# Design review: a minibinder against a Chitinophaga recombinase family protein

The binder covers a mostly helical surface on a recombinase family protein from Chitinophaga. One part of that surface carries leucines and a phenylalanine, and another is an aromatic and aliphatic stretch near the C-terminus. Polar and charged side chains border both.

Target sequence: MKIADLYIRARCDDPARQKLMEQLQEKELEEYCIANNIKIRAKVIDNCSAGNFDRPGWSEYYDRLVSSTVWPDLILFTTWDRFTRNLENFLIVKSNLDRMQITAKAIKTNIFLEAAIRTWRSKEL

Starting binder, 65 residues: NSEDEEERETARLAKKIMEQAKSGDDDVRELIKSMSDETALRIVGAFAENGFEELVELIIEVRRA

The predicted pose of the binder on its target:
Amino acid sequence: MKIADLYIRARCDDPARQKLMEQLQEKELEEYCIANNIKIRAKVIDNCSAGNFDRPGWSEYYDRLVSSTVWPDLILFTTWDRFTRNLENFLIVKSNLDRMQITAKAIKTNIFLEAAIRTWRSKEL
Amino acid sequence: NSEDEEERETARLAKKIMEQAKSGDDDVRELIKSMSDETALRIVGAFAENGFEELVELIIEVRRA
Repeated sequence: MKIADLYIRARCDDPARQKLMEQLQEKELEEYCIANNIKIRAKVIDNCSAGNFDRPGWSEYYDRLVSSTVWPDLILFTTWDRFTRNLENFLIVKSNLDRMQITAKAIKTNIFLEAAIRTWRSKEL
Repeated sequence: NSEDEEERETARLAKKIMEQAKSGDDDVRELIKSMSDETALRIVGAFAENGFEELVELIIEVRRA
């Protein structure tokens, strides 16, 4: 059984919409874990206004990961833009998590993008 | 619905990036520069999950400059 930590980030100027975004992400992640027989270990929530790029929840969580010898198998989020702030951080974060044998994964599948990738692969073979 | 439209547009952009990068079409750099950060992250994430390391590096290189 795989063990996952969930990362939830709702950023919106409207507090009611922000709360809805948080709840939807949490529900989607929980349903994914149930469907895939994944145990949820922890939930990390970063809520902020649209102009605020700080991630105090992630920073605190990451410090705990680095100081621990017990890691999840997965860090799950709905989409990559919830998890990484920019492309420069993407490679750094992925490289660090790979060294800890932690897989970062977006659970929301863009079926059109996945189809385009499958078609591309068939042409390369 | 509008979510499907955004996902279809993201897929169209990713497909065009794959095609133009393969053919060596320099227009791919302008295409990559034109994307929002949100769209670029979603495409890079999908490419990384599928082992397309060269395309990931291209997108990051172009947008770093």

Structures and outcomes alike are computed, so each mutation's effect is inferred from modelling rather than measured. The starting binder meets the target mainly through helices 1, 3 and 4. Every round mutates the parent, the best binder up to that point.

## Round 1: R8K and R42T

Binder Arg8 rests on target Phe112, while binder Arg42 lies against target Thr79 and forms a salt bridge with Asp81. In a word, the predicted effect is neutral, and the parent stays.

Lys8 still reaches the phenylalanine, but Thr42 only grazes target Leu113. The salt bridge goes at no net cost, which suggests it is dispensable.

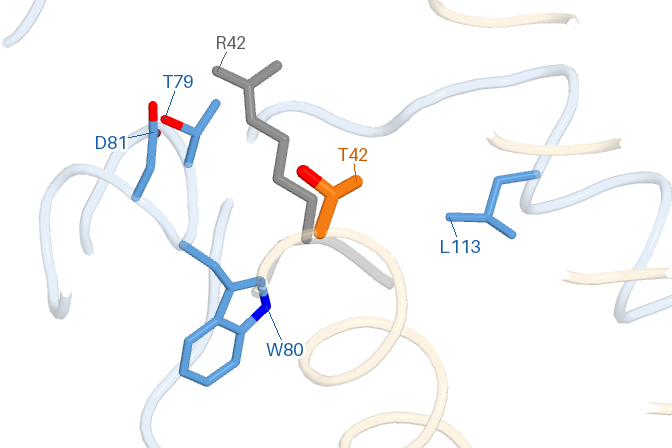
R42T near target Thr79, Trp80, Asp81 and Leu113, with the old side chain gray, the new one orange and target residues blue. Only one of the repeated predictions is pictured each time, with dashes for its possible hydrogen bonds; the text goes by what most predictions agree on, which may be fewer bonds.

## Round 2: E19D and L41M

Binder Glu19 hardly reaches target Trp120, and binder Leu41 sits against target Asp81, Thr84, Asn86 and Leu87. The pair seems to enhance predicted affinity, and both mutations carry forward.

Asp19 hydrogen-bonds to target Trp120. Met41 gives up target Asn86 but adds Trp80, Arg85 and Phe90, plausibly because a long, flexible chain fits between the aromatic rings. Either mutation could account for the gain.

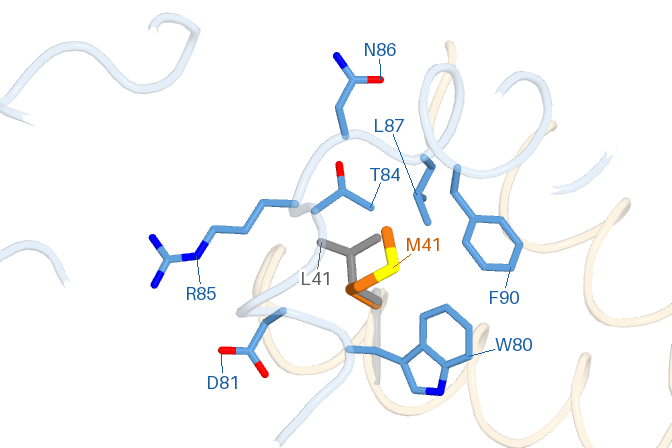
L41M among target Trp80, Asp81, Thr84, Arg85, Asn86, Leu87 and Phe90.

## Round 3: E7V and F52H

Binder Glu7 touches target Asn110 and Phe112, with a backbone hydrogen bond to the former. Binder Phe52, in a loop, contacts target Ile117, Trp120 and Arg121. Binding is expected to fall far below the parent's, so neither mutation is kept.

Val7 preserves its contacts, whereas His52 retains only the tryptophan. The binder's Asp19 hydrogen bond also disappears. A smaller, more polar ring may cover this hydrophobic patch poorly, though the valine could contribute too.

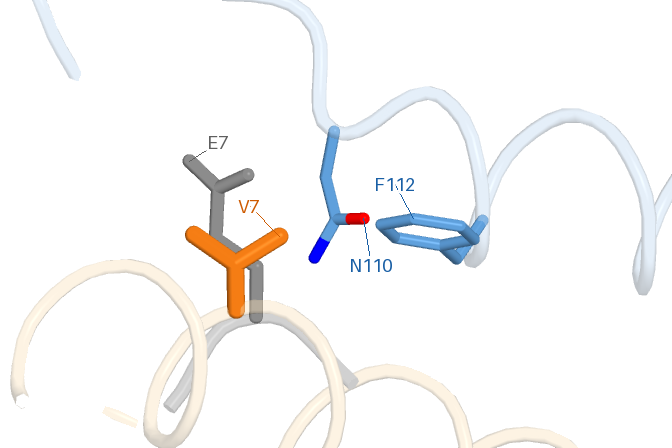
E7V beside target Asn110 and Phe112.

## Round 4: E7Q and K22R

Binder Glu7 again starts against target Asn110 and Phe112. Binder Lys22 lies on target Trp120 and pairs with Glu124. Introducing these mutations leaves modelled affinity about unchanged, and the parent stands.

Gln7 makes the same contacts as the glutamate, so the charge appears unnecessary. Arg22 trades the salt bridge for a hydrogen bond to the backbone of target Trp120, possibly an even exchange.

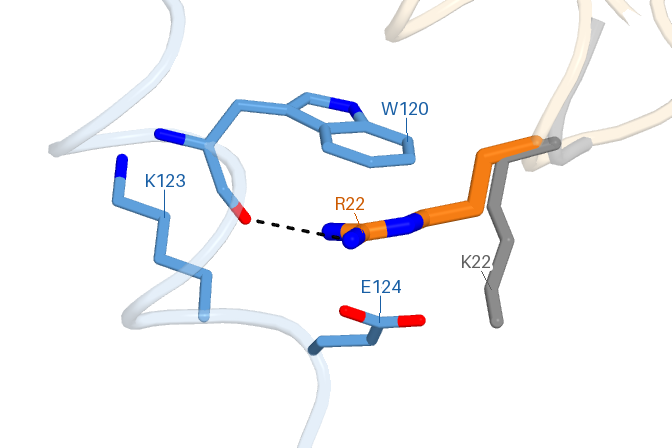
K22R with target Trp120, Lys123 and Glu124.

## Round 5: R8H and E49R

Binder Arg8 contacts target Phe112, and binder Glu49 both touches and hydrogen-bonds to target Trp80. Per the model, binding moves sharply downward, and the variant is dropped.

His8 stays on the phenylalanine. Arg49 leaves the tryptophan for a salt bridge with target Glu114. The charge reversal is the likelier cause, since arginine cannot replace a carboxylate as a hydrogen-bond acceptor.

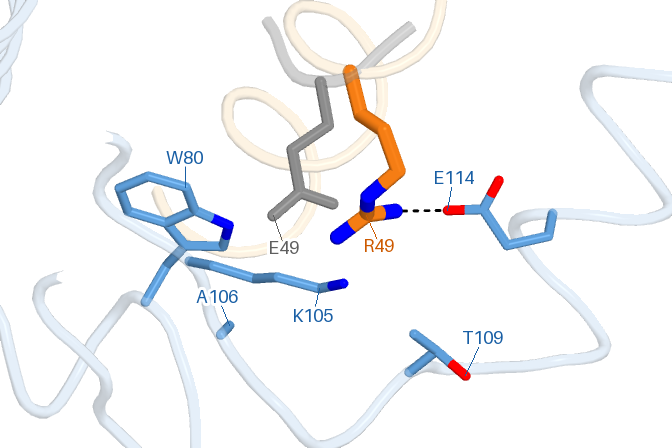
E49R amid target Trp80, Lys105, Ala106, Thr109 and Glu114.

## Round 6: E3Q, R8N and I60K

Binder Glu3 pairs with target Lys108, binder Arg8 meets target Phe112, and binder Ile60 covers target Leu87 and Leu91. These mutations render the binder much less sticky in the prediction, and none is retained.

Gln3 loses its partner, while Asn8 keeps the phenylalanine. Lys60 abandons both leucines for target Glu88, and binder Arg63 also comes off Leu87. Uncovering the leucines may be the main cost, although nothing isolates it.

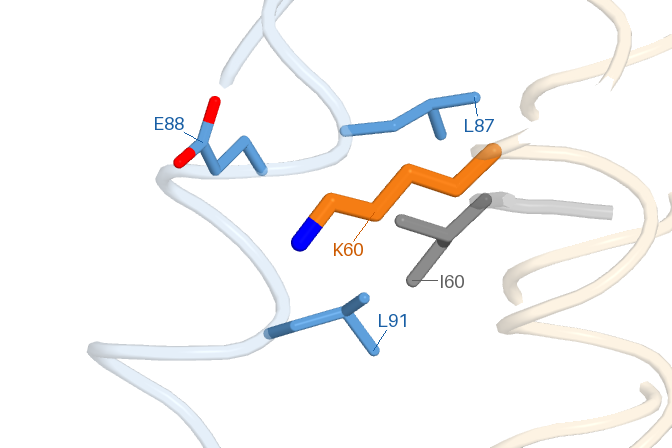
I60K next to target Leu87, Glu88 and Leu91.

## Round 7: M18F, D19F and I59M

Binder Met18 spans target Ile117 and Trp120, binder Asp19 hydrogen-bonds to that tryptophan, and binder Ile59 just brushes target Leu87. The short verdict on predicted binding is far worse, so the parent remains.

Both phenylalanines settle on target Trp120, but the hydrogen bond and position 18's contact with Ile117 are lost. Met59 finds no lasting partner. The extra rings may crowd the tryptophan instead of complementing it.

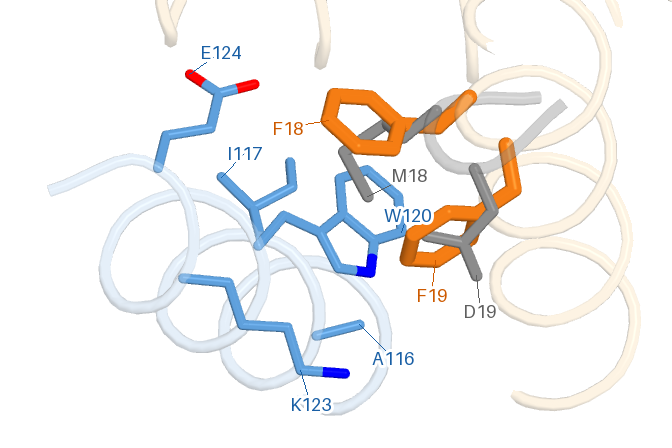
M18F and D19F near target Ala116, Ile117, Trp120, Lys123 and Glu124.

## Round 8: E3D and I60H

Binder Glu3 forms its salt bridge with target Lys108, and binder Ile60 rests on target Leu87 and Leu91. The pair seems to leave computed affinity intact, and the parent is unchanged.

Asp3 makes no stable contact, suggesting that this salt bridge is also expendable. His60 stays on both leucines and hydrogen-bonds to target Glu88, while binder Arg64 loses its salt bridge to that glutamate. Together with round 6, this suggests that position 60 tolerates polarity if the leucines stay covered.

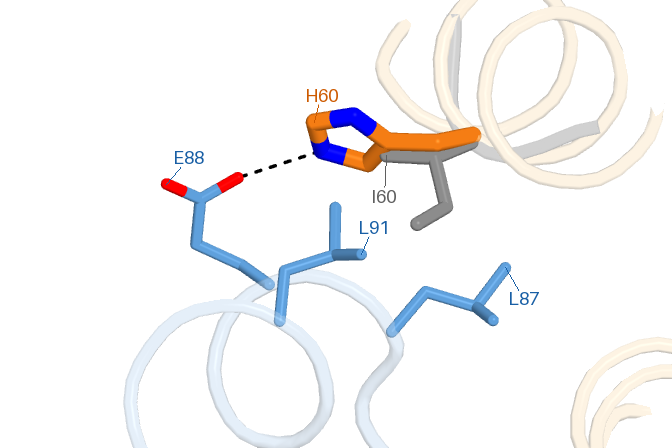
I60H with target Leu87, Glu88 and Leu91.

## Round 9: E7Q, L13K and R42N

Binder Glu7 contacts target Asn110 and Phe112, and binder Leu13 has no regular partner. Binder Arg42 touches target Thr79 and pairs with Asp81. Binding is expected to increase over the parent's, and all three mutations carry forward.

The binder shifts on the target. Gln7 now hydrogen-bonds to the side chain and backbone of target Thr109, and Lys13 skims target Ile117. Asn42 hydrogen-bonds to target Asp81 and the Trp80 backbone while contacting Trp80 and Phe112. Binder Asp4 gains a hydrogen bond to target Tyr32 and a salt bridge with Lys105, as binder Arg8 and Ala11 leave Phe112.

Amides both donate and accept hydrogen bonds, which may suit these polar sites. E7Q brought no predicted gain alongside K22R in round 4, so any benefit from it probably depends on its companions.

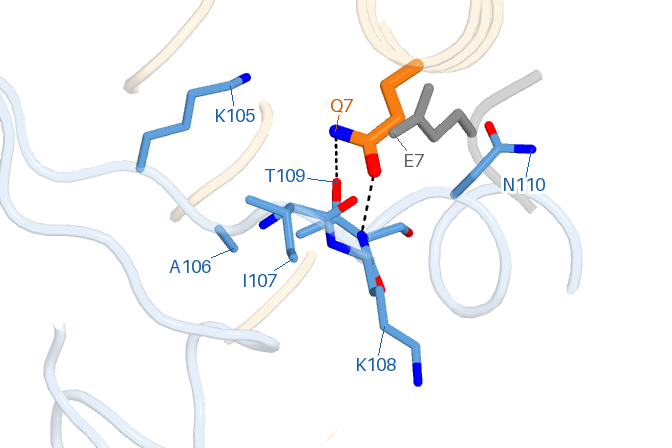
E7Q by target Lys105, Ala106, Ile107, Lys108, Thr109 and Asn110, with the old binder laid onto the new pose.

## Round 10: K22R, N50H and V56A

In the new parent, binder Lys22 and Asn50 have no persistent target contact, and binder Val56 only grazes target Phe90. Introducing the three mutations greatly decreases modelled affinity, and they are discarded.

None of the new side chains holds on to the target. Elsewhere, binder Glu49 loses target Trp80, and binder Gln7 loses its bond to the target Thr109 backbone. The effect looks indirect, and the local contacts do not explain it.

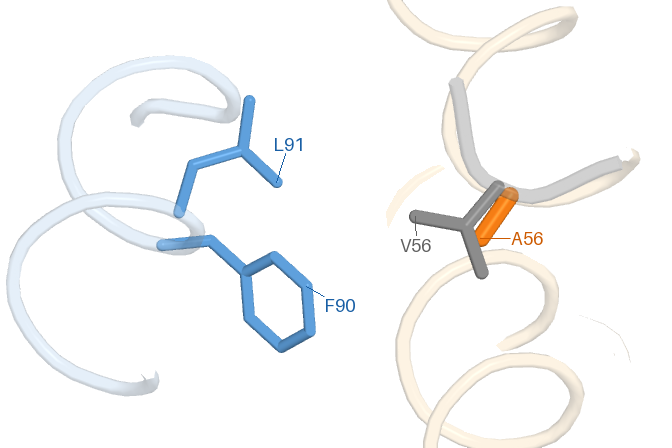
V56A near target Phe90 and Leu91.

## Round 11: K15Q, K22R and E53Y

Binder Lys15, Lys22 and Glu53 all lack a consistent target partner. Per the model, binding moves downward, and the parent stays.

Arg22 reaches target Trp120, Gln15 brushes target Ala116 and Trp120, and Tyr53 brushes target Lys94. The pose shifts, returning binder Gln7 and Arg8 to target Phe112 and pulling binder Asp4 off target Tyr32 and Lys105. The added contacts apparently fail to repay that loss.

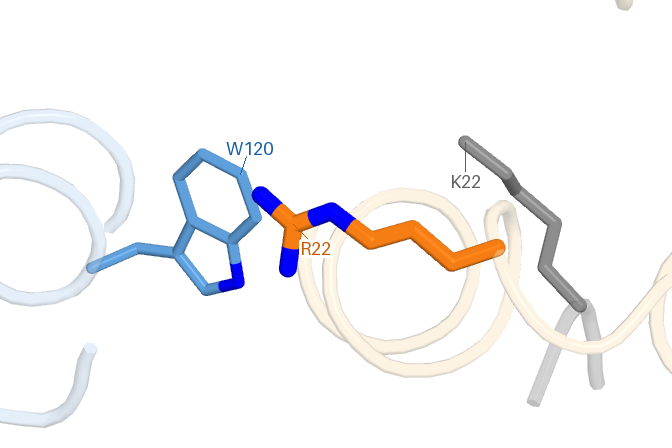
K22R beside target Trp120, with the old binder laid onto the new pose.

## Round 12: E5A, K22R and E38D

Binder Glu5 and Lys22 make no lasting target contact. Binder Glu38 touches target Phe112 and Asp81, despite sharing the aspartate's charge. The variant is predicted to be less sticky than the parent and is set aside.

Ala5 remains unengaged, while Arg22 contacts target Lys123 and Trp120, bonding to the latter's backbone. Asp38 gains a salt bridge with target Arg85 but loses Phe112 and stays near Asp81. The pose shifts and binder Asp4 again loses its partners, which may outweigh the new bonds.

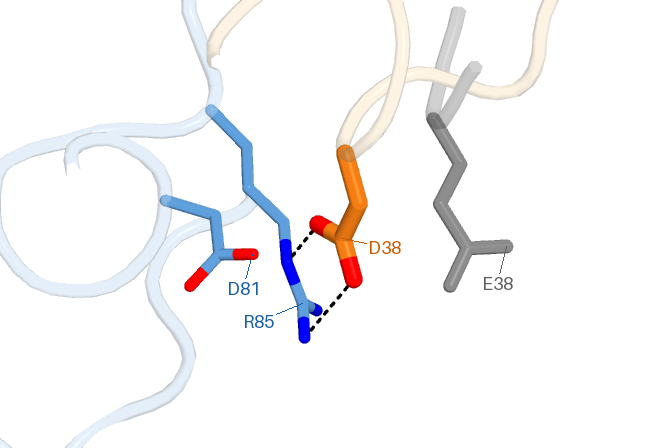
E38D with target Asp81 and Arg85, the old binder laid onto the new pose.

## Round 13: M41Y and N42S

Binder Met41 contacts target Trp80, Thr84 and Leu87. Binder Asn42 bonds to target Asp81 and the Trp80 backbone, and also touches Phe112. The prediction comes out far worse, and neither mutation survives.

Tyr41 adds target Asp81 and Arg85, including a hydrogen bond to the arginine's backbone. Ser42 loses both hydrogen bonds and only skims target Trp80 and Leu113. The pose moves, detaching binder Asp4. Serine may be too short to hold the parent's arrangement, or tyrosine too bulky for it.

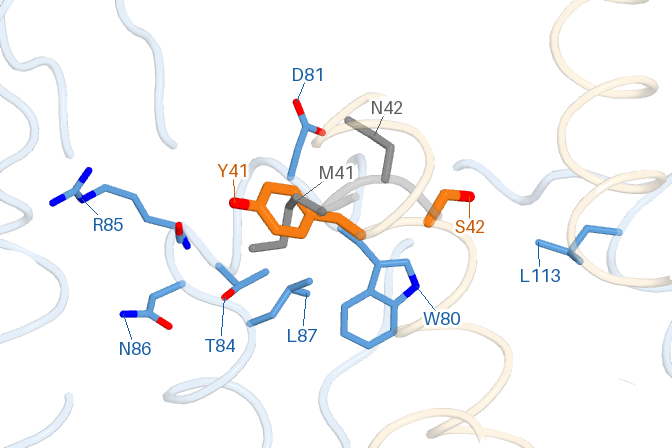
M41Y and N42S among target Trp80, Asp81, Thr84, Arg85, Asn86, Leu87 and Leu113, with the old binder laid onto the new pose.

## Round 14: E6V, A14M and R63G

Binder Glu6 hydrogen-bonds to target Asn110, close to the like-charged Glu114. Binder Ala14 fits against target Ile117 and Trp120, and binder Arg63 lies on target Leu87. The set seems to diminish predicted affinity severely and is not kept.

Val6 and Gly63 lose touch with the target, and Met14 exchanges target Trp120 for Leu113. Binder Gln7 also loses both bonds to target Thr109. The larger methionine may displace helix 1, and glycine may weaken helix 4, but their effects cannot be separated.

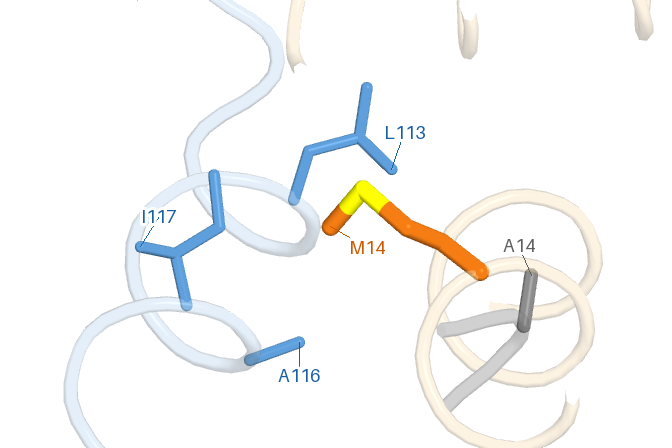
A14M near target Leu113, Ala116 and Ile117.

## Round 15: K22R and E38D

Binder Lys22 has no stable target contact, and binder Glu38 rests on target Asp81 and Phe112. Binding is expected to decrease, so the parent holds.

Arg22 stays unengaged. Asp38 again swaps target Phe112 for a salt bridge with Arg85, and the shifted pose frees binder Asp4. The resemblance to round 12 suggests that E5A mattered little there. The shorter acid is a plausible cause, but K22R accompanies every test of it.

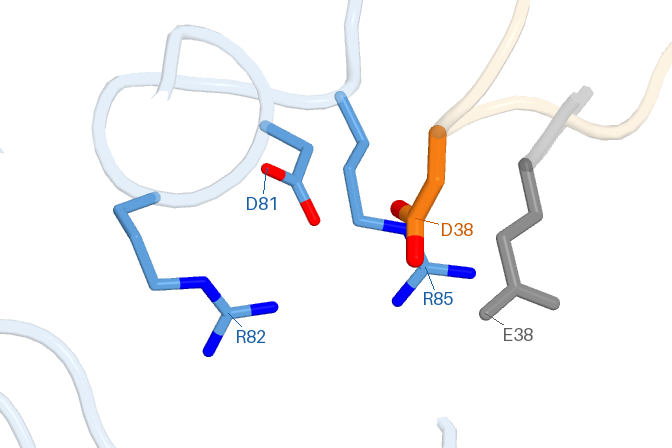
E38D by target Asp81, Arg82 and Arg85, with the old binder laid onto the new pose.

## Round 16: I17D and R64Q

Binder Ile17 lies on target Ile117 and Trp120, and binder Arg64 forms a salt bridge with target Glu88. Introducing the pair lowers modelled affinity by a large margin, and it is rejected.

Asp17 leaves both hydrophobic residues to pair with target Arg121, while Gln64 only grazes the glutamate. Round 8 loses the Arg64 salt bridge without a net penalty, so placing a charge at the hydrophobic patch is the likelier cause.

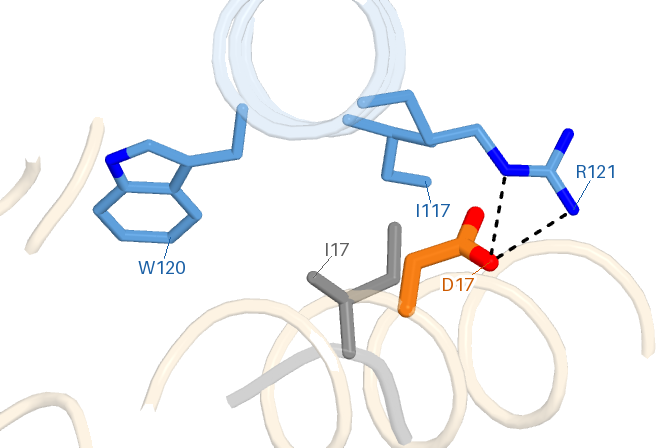
I17D with target Ile117, Trp120 and Arg121.

## The resulting design

The best design comes from round 9 and carries E7Q, L13K, E19D, L41M and R42N. It is predicted to bind far better than the starting binder, with a confidently modelled interface.

Final sequence: NSEDEEQRETARKAKKIMDQAKSGDDDVRELIKSMSDETAMNIVGAFAENGFEELVELIIEVRRA

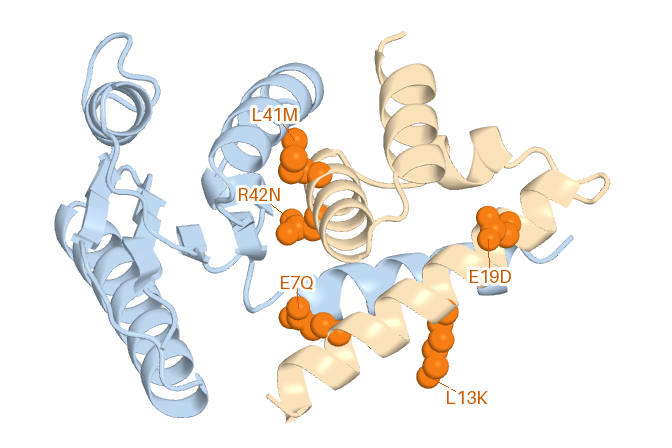
The whole final complex, with the target pale blue, the binder pale orange and the side chains that differ from the start as orange spheres.

## What this target wants from a binder

The predictions favor close nonpolar cover of two target patches. For target Leu113, Ile117 and Trp120, the binder supplies small side chains at 11, 14 and 46 and larger hydrophobic ones at 17, 18 and 43. For target Leu87, Phe90 and Leu91, it supplies Met41, Val44, Ala48 and Ile60, with histidine tolerated at 60.

Around those patches, the preferred design uses well-placed polar groups. Binder Asn42 bonds to target Trp80 and Asp81, and binder Glu49 engages target Trp80 and Lys105. On helix 1, the binder's Asp4 meets target Tyr32 and Lys105, its Gln7 bonds to target Thr109, and its Glu6 and Thr10 bond to target Asn110.

The predictions disfavor variants with a charge at binder position 17 or 60, arginine at 49, extra bulk at 14, or aromatic rings at 18, 19 or 41. They also disfavor shifts that detach binder Asp4. Because the mutations come in groups, these preferences are inferences. A new salt bridge is a poor guide here, since those at binder positions 17, 38 and 49 all appear in variants predicted to bind more weakly.